The target is ribosomal silencing factor RsfS from an Acidobacteriota bacterium.

Target sequence: MKMDTLKLALKSADDKKAHDCVALDISGIASFASRFLIVTGDSSRQNQAIADEIEKTLAGAGVRPEHVEGYRNAEWILLDYGDLVVHIFSRTARTYYDLERLWRDGRRLDVERLLADPAPGAAGQGARTAGGSGRKSAPGQG

Starting binder sequence: NKEIEKVLEQKKRFEENFEEYLSDFIERIKKENPGISEEELLEAIAPLLGMKAYRVGKWEKKYIELAKQ

This is the structural model for those sequences.
């Protein structure tokens, strides 16, 4: 549940073009959650779209947020899933609050590896990548 | 014993980091908003407190006292 929820949220954020994604393991320093996901969007509308996609994806996996904050203004949207907390920032708010400084003793997780290793059962897309890795590298199209 | 001591040391270090971070943040808000009321200050930091205060217990009380100073 912990890693699967984080992977689904991260994948959803990445699908909506979030950037500067940081995943933290804070289980050694906090009792209220085990994982943080911190991402940035380029606009309020994009931040809302990121939040919507995460909620949609996690709802499909039977996971609902316990608390949502900041959705309307979308400078800082917080999705509280209990063990996982997602922070969606504008660039300005990301810098102003600097949550990474506060949580610097947390263990950084490898976001690129998490994106490459989809959640069990929820990914289902292994067939999509299996045929394309070596053969479909057409120039200019990827 | 050693494992318990490491966990307690990590938590103490985090609590010190959080107090430092929040104190700096509150000072910045007060500097940017001279004469800010206690209620306005708590609203400005509510996203931090809303998540942490309910789950950490006594942190909200600390922030209220800090804001009064």
């Amino acid at each position: 549940m912990k890693m699967d929820t984080l992977k689904l949220a991260l994948k959803s954020a990445d699908d909506k073009k979030a950037h500067d994604c940081v995943a933290l393991d804070i289980s050694g320093i906090a009792s209220f959650a085990s994982r943080f996901l911190i991402v940035t969007g380029d606009s309020s509308r994009q931040n809302q779209a990121i939040a919507d996609e995460i909620e949609k994806t996690l709802a499909g996996a039977g996971v609902r947020p316990e608390h949502v904050e900041g959705y309307r203004n979308a400078e800082w949207i917080l999705l509280d899933y209990g063990d996982l907390v997602v922070h969606i920032f504008s660039r300005t708010a990301r810098t102003y609050y600097d949550l990474e400084r506060l949580w610097r003793d947390g263990r950084r997780l490898d976001v690129e590896r998490l994106l490459a290793d989809p959640a069990p059962g929820a990914a289902g897309q292994g067939a999509r990548t299996a045929g394309g890795s070596g053969r479909k590298s057409a120039p200019g199209q990827g | 014993n050693k494992e318990i001591e490491k966990v307690l040391e990590q938590k103490k270090r985090f609590e010190e980091n959080f107090e430092e971070y929040l104190s700096d943040f509150i000072e910045r808000i007060k500097k940017e908003n001279p004469g800010i009321s206690e209620e306005e200050l708590l609203e400005a930091i509510a996203p931090l407190l809303g998540m942490k205060a309910y789950r950490v217990g006594k942190w909200e009380k600390k922030y209220i006292e800090l804001a009064k100073q």

Every structure and binding outcome here is computed, not measured.

Problem: What happens to predicted binding when the starting binder, the first incumbent, takes the substitution W59F?

Solution: It likely stays put, and the incumbent remains. Neither design docks convincingly, so the smaller ring in helix 2 has no contacts to compare.

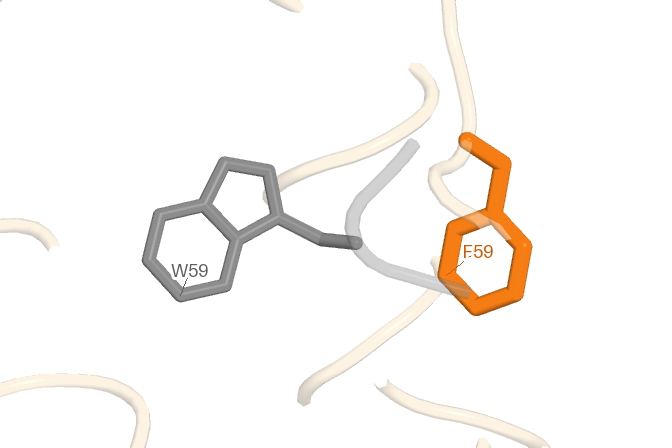
W59F, with the old binder overlaid on the new pose and the old side chain gray, the new orange and no target residue (blue in close-ups) near enough to draw. Here and below, any dashes link polar atoms that lie close in one sampled model; only those that persist from model to model count as bonds in the text.

Problem: Does R28Y leave predicted binding intact?

Solution: No, it impairs it and is dropped. Helix 1 trades a positive charge for an aromatic ring, but with both poses uncertain, contacts cannot explain the decline.

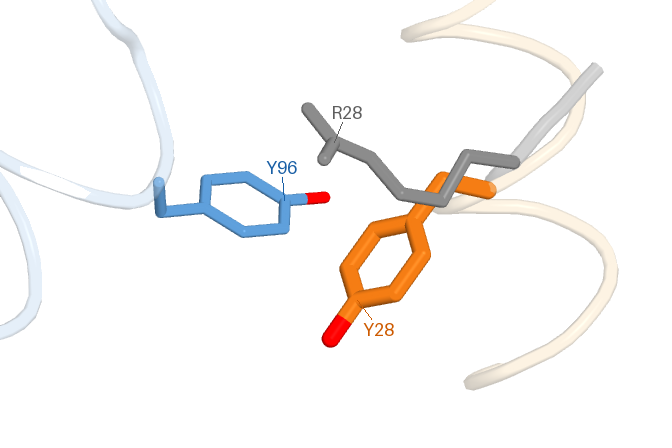
R28Y with target Y96.

Problem: Is the L48A variant predicted to bind more tightly than the incumbent?

Solution: No, about as tightly, so the incumbent stays. Trimming this helix 2 leucine leaves the binder still without a reliable pose.

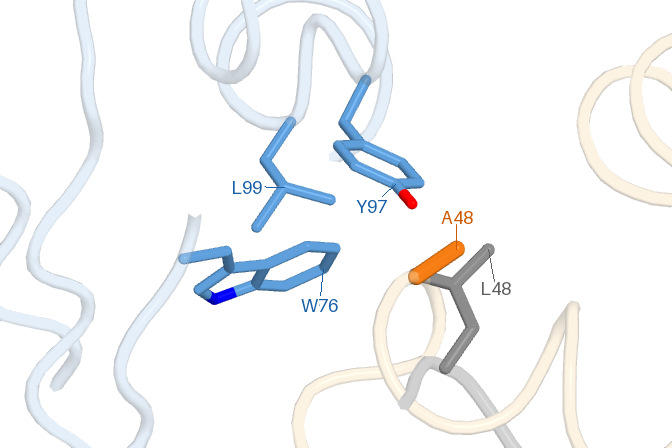
L48A with target W76, Y97 and L99.

Problem: Is the predicted effect of N17P with E20D enhancing, neutral or detrimental?

Solution: Detrimental, and both are dropped. Proline and aspartate tend to weaken helices and may unsettle helix 1, though no trustworthy pose supports this and neither is tested alone.

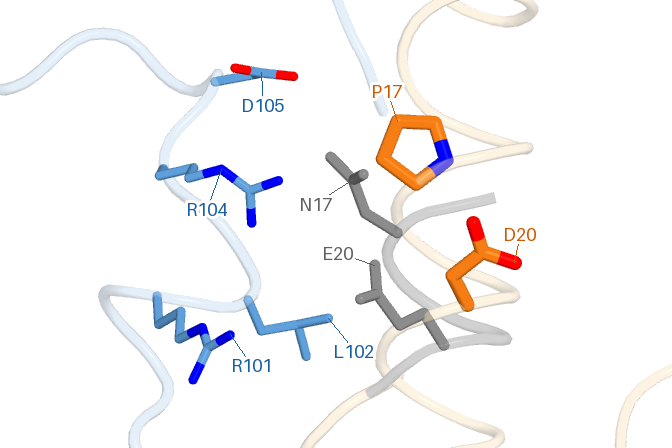
N17P and E20D with target R101, L102, R104 and D105.

Problem: What happens to predicted binding in the G50F variant?

Solution: It likely goes up sharply, making this the new incumbent. The binder now settles on the target, yet its F50 makes no consistent contact there. Replacing a flexible glycine may stiffen helix 2 or improve the binder's own packing.

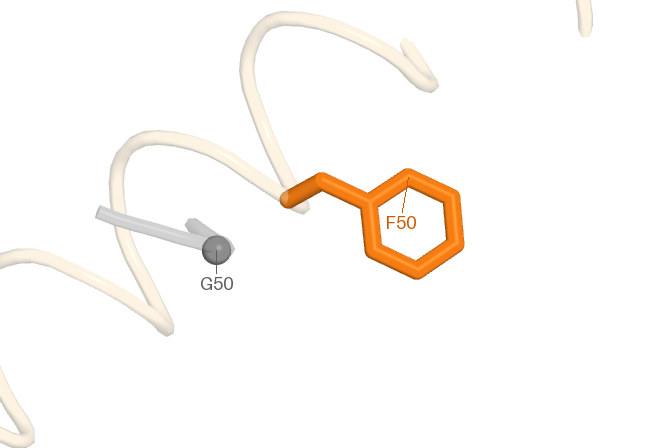
G50F, with no target residue near enough to draw.

Problem: Do Q10Y and M51W together leave predicted binding intact?

Solution: No, they impair it and are discarded. In helix 1, binder Q10 lies against target I29 and A30 and hydrogen-bonds to S31, while tyrosine holds no steady contact. In helix 2, binder M51 touches target W76 and L102, whereas tryptophan meets H87, L99, L102 and W103. Binder R13 also loses its salt bridge to target D105. Either substitution could be responsible.

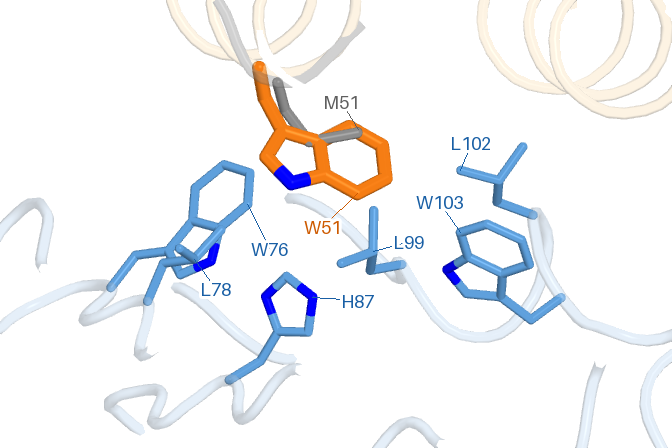
M51W with target W76, L78, H87, L99, L102 and W103.

Problem: Is the variant with F14V and Y54W predicted to bind more tightly than the incumbent?

Solution: Yes, more tightly, and both are carried forward. Valine in helix 1 keeps the contact with target W103 but gives up L102. In helix 2, tryptophan retains tyrosine's contact with target H67 and hydrogen bond to D80, and also reaches F32, L78 and V85. The broader ring plausibly covers this hydrophobic patch better, but this pair cannot apportion the credit.

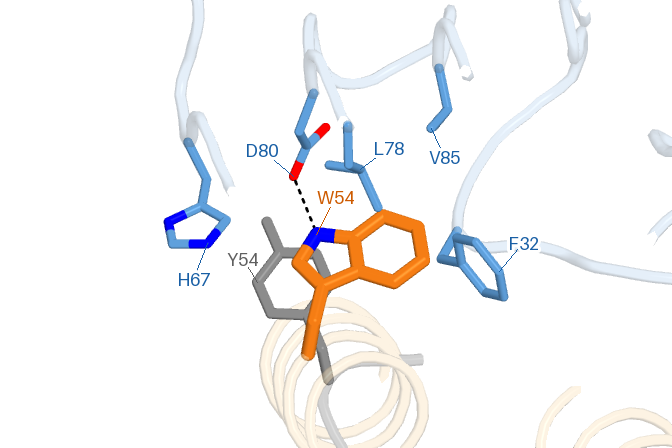
Y54W with target F32, H67, L78, D80 and V85.

Problem: Is the predicted effect of R55L enhancing, neutral or detrimental?

Solution: Detrimental, so arginine stays. Both side chains pack from helix 2 against target F32 and W103, leaving the loss unexplained by contacts. Arginine's long, flat-tipped, positive side chain may suit aromatic faces better than branched leucine.

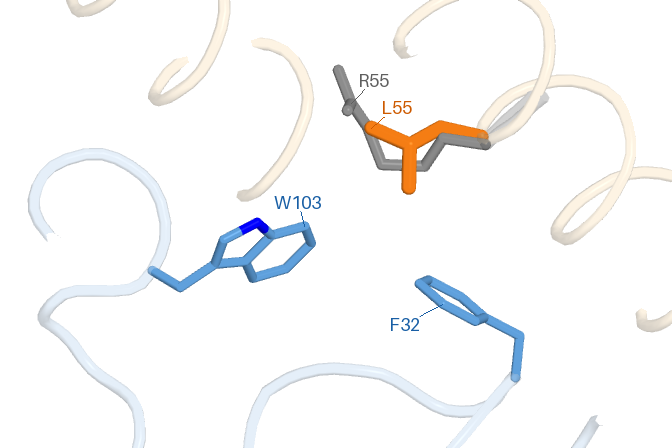
R55L with target F32 and W103.

Problem: What happens to predicted binding in the V7F variant?

Solution: It likely goes up, and the variant becomes the incumbent. Valine and phenylalanine alike only graze target S31 from helix 1. Elsewhere, binder K58 gains a hydrogen bond to the backbone of target G82, so the benefit may be indirect.

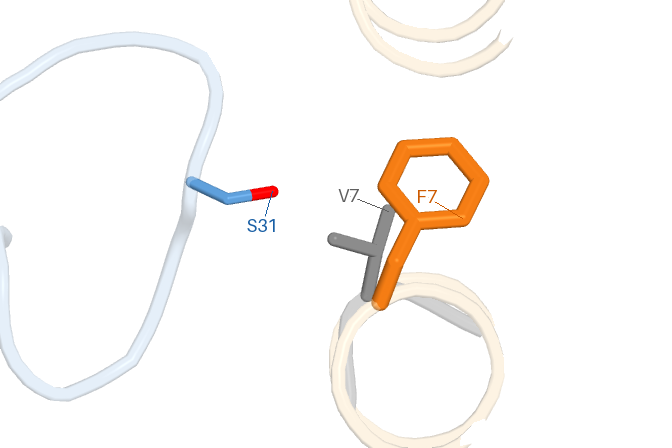
V7F with target S31.

Problem: Does W54Y leave predicted binding intact?

Solution: No, it impairs it severely, and tryptophan stays. Tyrosine still touches target H67 and hydrogen-bonds to D80, but falls short of L78 and V85. Binder Q10 also loses its hydrogen bond to the target S31 backbone. This isolated reversal suggests that tryptophan's hydrophobic reach matters beyond the bond both rings can make.

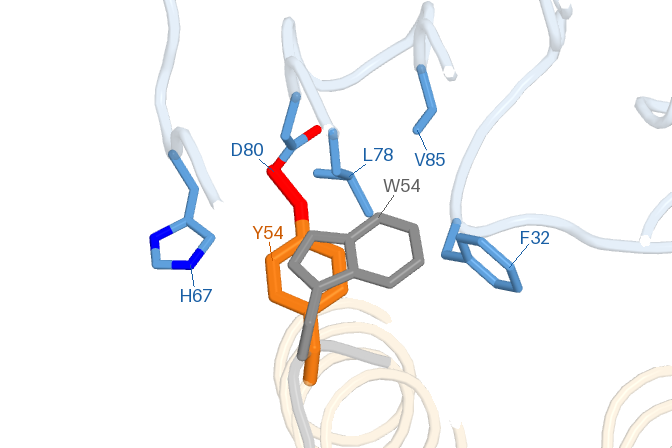
W54Y with target F32, H67, L78, D80 and V85.

Problem: Is the variant with Y21F and W59F predicted to bind more tightly than the incumbent?

Solution: No, less tightly, and it is set aside. Without its hydroxyl, binder position 21 in helix 1 loses a hydrogen bond to the target Y97 backbone and rests on D98 and L102. Binder position 59 keeps target F32 but loses A30. The pair alone cannot show which loss counts.

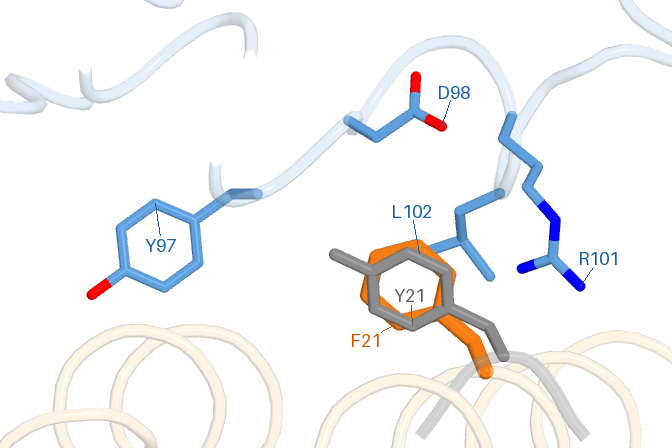
Y21F with target Y97, D98, R101 and L102.

Problem: Is the predicted effect of W59F alone on this incumbent enhancing, neutral or detrimental?

Solution: Detrimental, so it is dropped. The smaller ring again keeps only target F32, and binder Q10 loses target A30 and its bond to the S31 backbone. Tryptophan apparently helps seat the binder on this loop. The same substitution was probably neutral at the start because there was no settled interface to disturb.

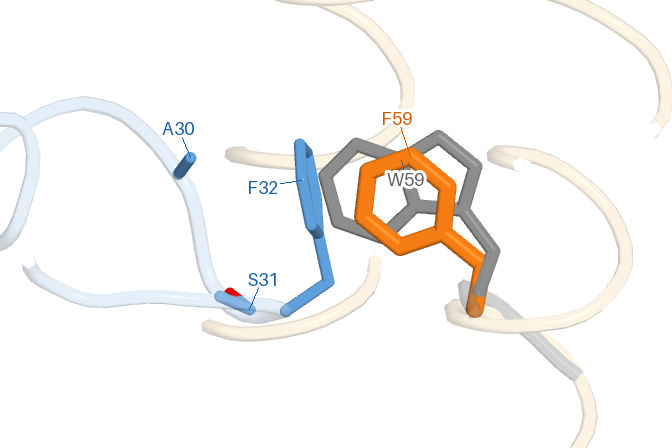
W59F with target A30, S31 and F32.

Problem: What happens to predicted binding with Y21F alone?

Solution: It likely stays put, and the incumbent is retained. Phenylalanine gives up the bond to the target Y97 backbone but packs against D98, R101 and L102. The hydroxyl seems dispensable, which points to W59F as the main liability in the earlier pair.

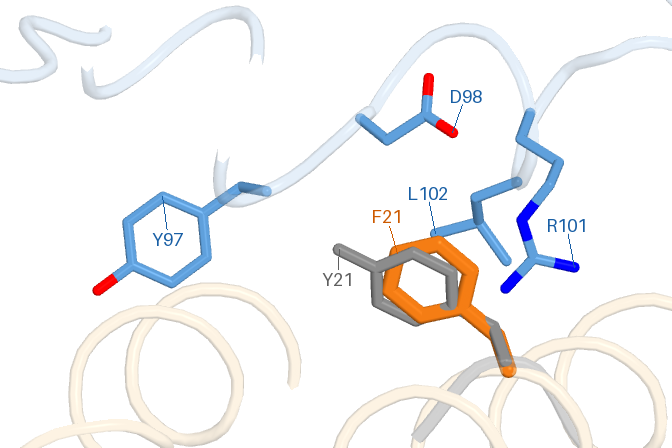
Y21F with target Y97, D98, R101 and L102.

Problem: Do Q10H and P47Q together leave predicted binding intact?

Solution: No, they impair it severely and are discarded. In the incumbent, Q10 holds the target loop from I29 to S31, and P47 in helix 2 nestles against target W76 and Y97. The variant has no dependable pose. Histidine may miss glutamine's hydrogen bond, or polar glutamine may suit the aromatic patch poorly, but the two cannot be separated.

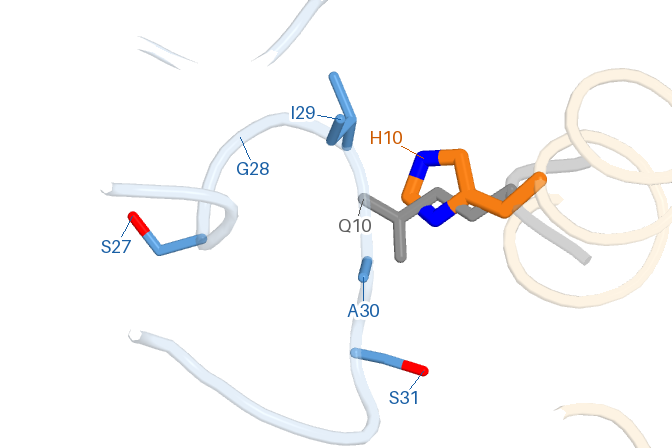
Q10H with target S27, G28, I29, A30 and S31.

Problem: Is the V14F variant predicted to bind more tightly than the incumbent?

Solution: No, far less tightly, so valine stays. Phenylalanine adds target L102 to the contact with W103, but helix 2 pays for it: binder M51 loses target L78, binder W54 loses V85, and binder R55 loses W103. The bulky ring probably shifts the binder out of its best fit.

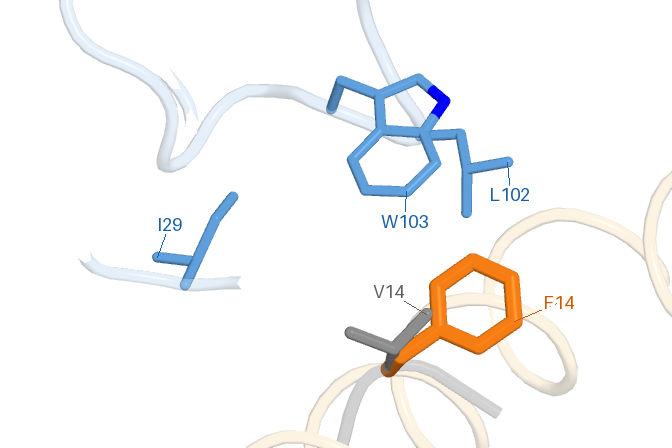
V14F with target I29, L102 and W103.

Problem: Is the predicted effect of Y21W enhancing, neutral or detrimental?

Solution: Detrimental, and tyrosine stays. Tryptophan keeps the bond to the target Y97 backbone and the contact with L102, while adding packing against Y97, L99 and R101. These contacts do not explain the decline. Since phenylalanine is tolerated, the site may simply fit a single ring best.

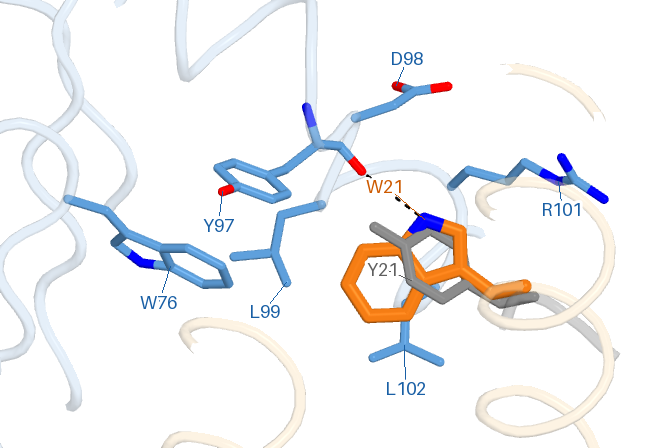
Y21W with target W76, Y97, D98, L99, R101 and L102.

Problem: What happens to predicted binding in the K58R variant?

Solution: It likely drops steeply, so lysine stays. From helix 2, lysine forms salt bridges with target E66 and D80 and hydrogen-bonds to the G82 backbone. Of these bonds, arginine keeps only the one to E66, and binder W54 slips off target H67 and L78. The charge is unchanged, so lysine's compact tip is probably what fits this acidic site.

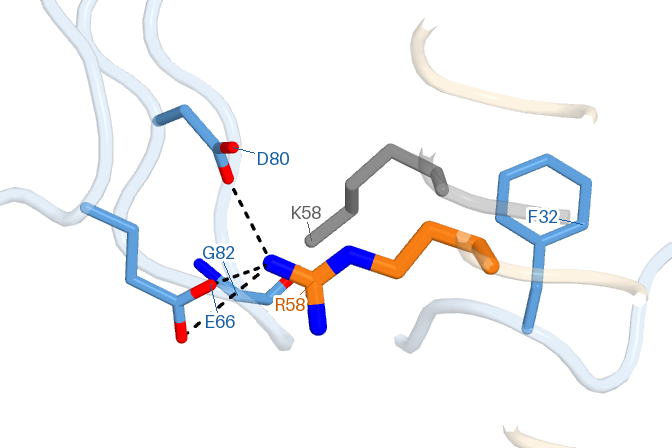
K58R with target F32, E66, D80 and G82.

Problem: Does F18Y leave predicted binding intact?

Solution: Yes, essentially untouched, and the incumbent stands. Either ring packs from helix 1 against target L102, and the added hydroxyl finds no partner on the target.

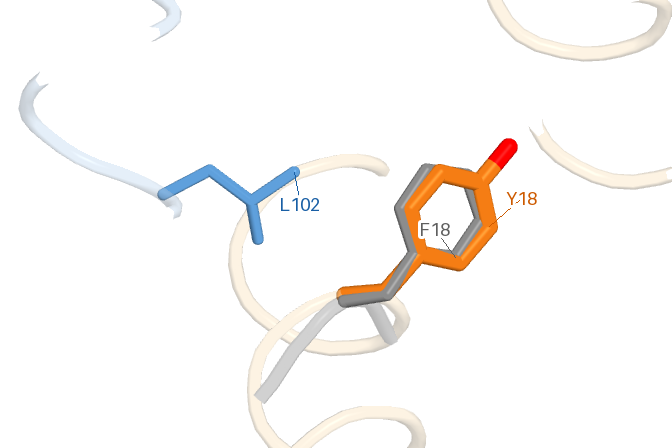
F18Y with target L102.

The best design carries V7F, F14V, G50F and Y54W. It has a confidently modelled interface and is predicted to bind far better than the start.

Final binder sequence: NKEIEKFLEQKKRVEENFEEYLSDFIERIKKENPGISEEELLEAIAPLLFMKAWRVGKWEKKYIELAKQ

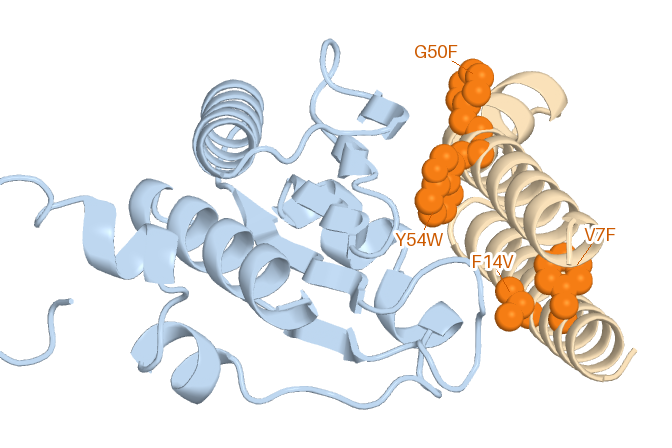
The final complex, with the target pale blue, the binder pale orange and side chains that differ from the start as orange spheres.

On helix 2, the predictions favor tryptophan at binder position 54, covering target H67, L78 and V85 while bonding to D80, and lysine at 58, bridging target E66 and D80. They also favor arginine at 55 against target F32 and W103, and tryptophan at 59 against target A30 and F32. Binder P47, L48 and M51 form a nonpolar face around target W76, though their individual worth in this pose is untested.

On helix 1, they favor a small hydrophobic residue at 14 beside target W103, and phenylalanine or tyrosine at 18 and 21 against target L102. Glutamine at 10 bonds to the target S31 backbone, and both paired variants that replace it fare worse. Phenylalanine is preferred at 7 and 50, despite little or no contact with the target.

The predictions argue against glycine at 50, extra bulk at 14 or 21, smaller rings at 54 or 59, leucine at 55 and arginine at 58. Added contacts at one position are no guarantee of better predicted binding, especially when neighboring residues lose theirs.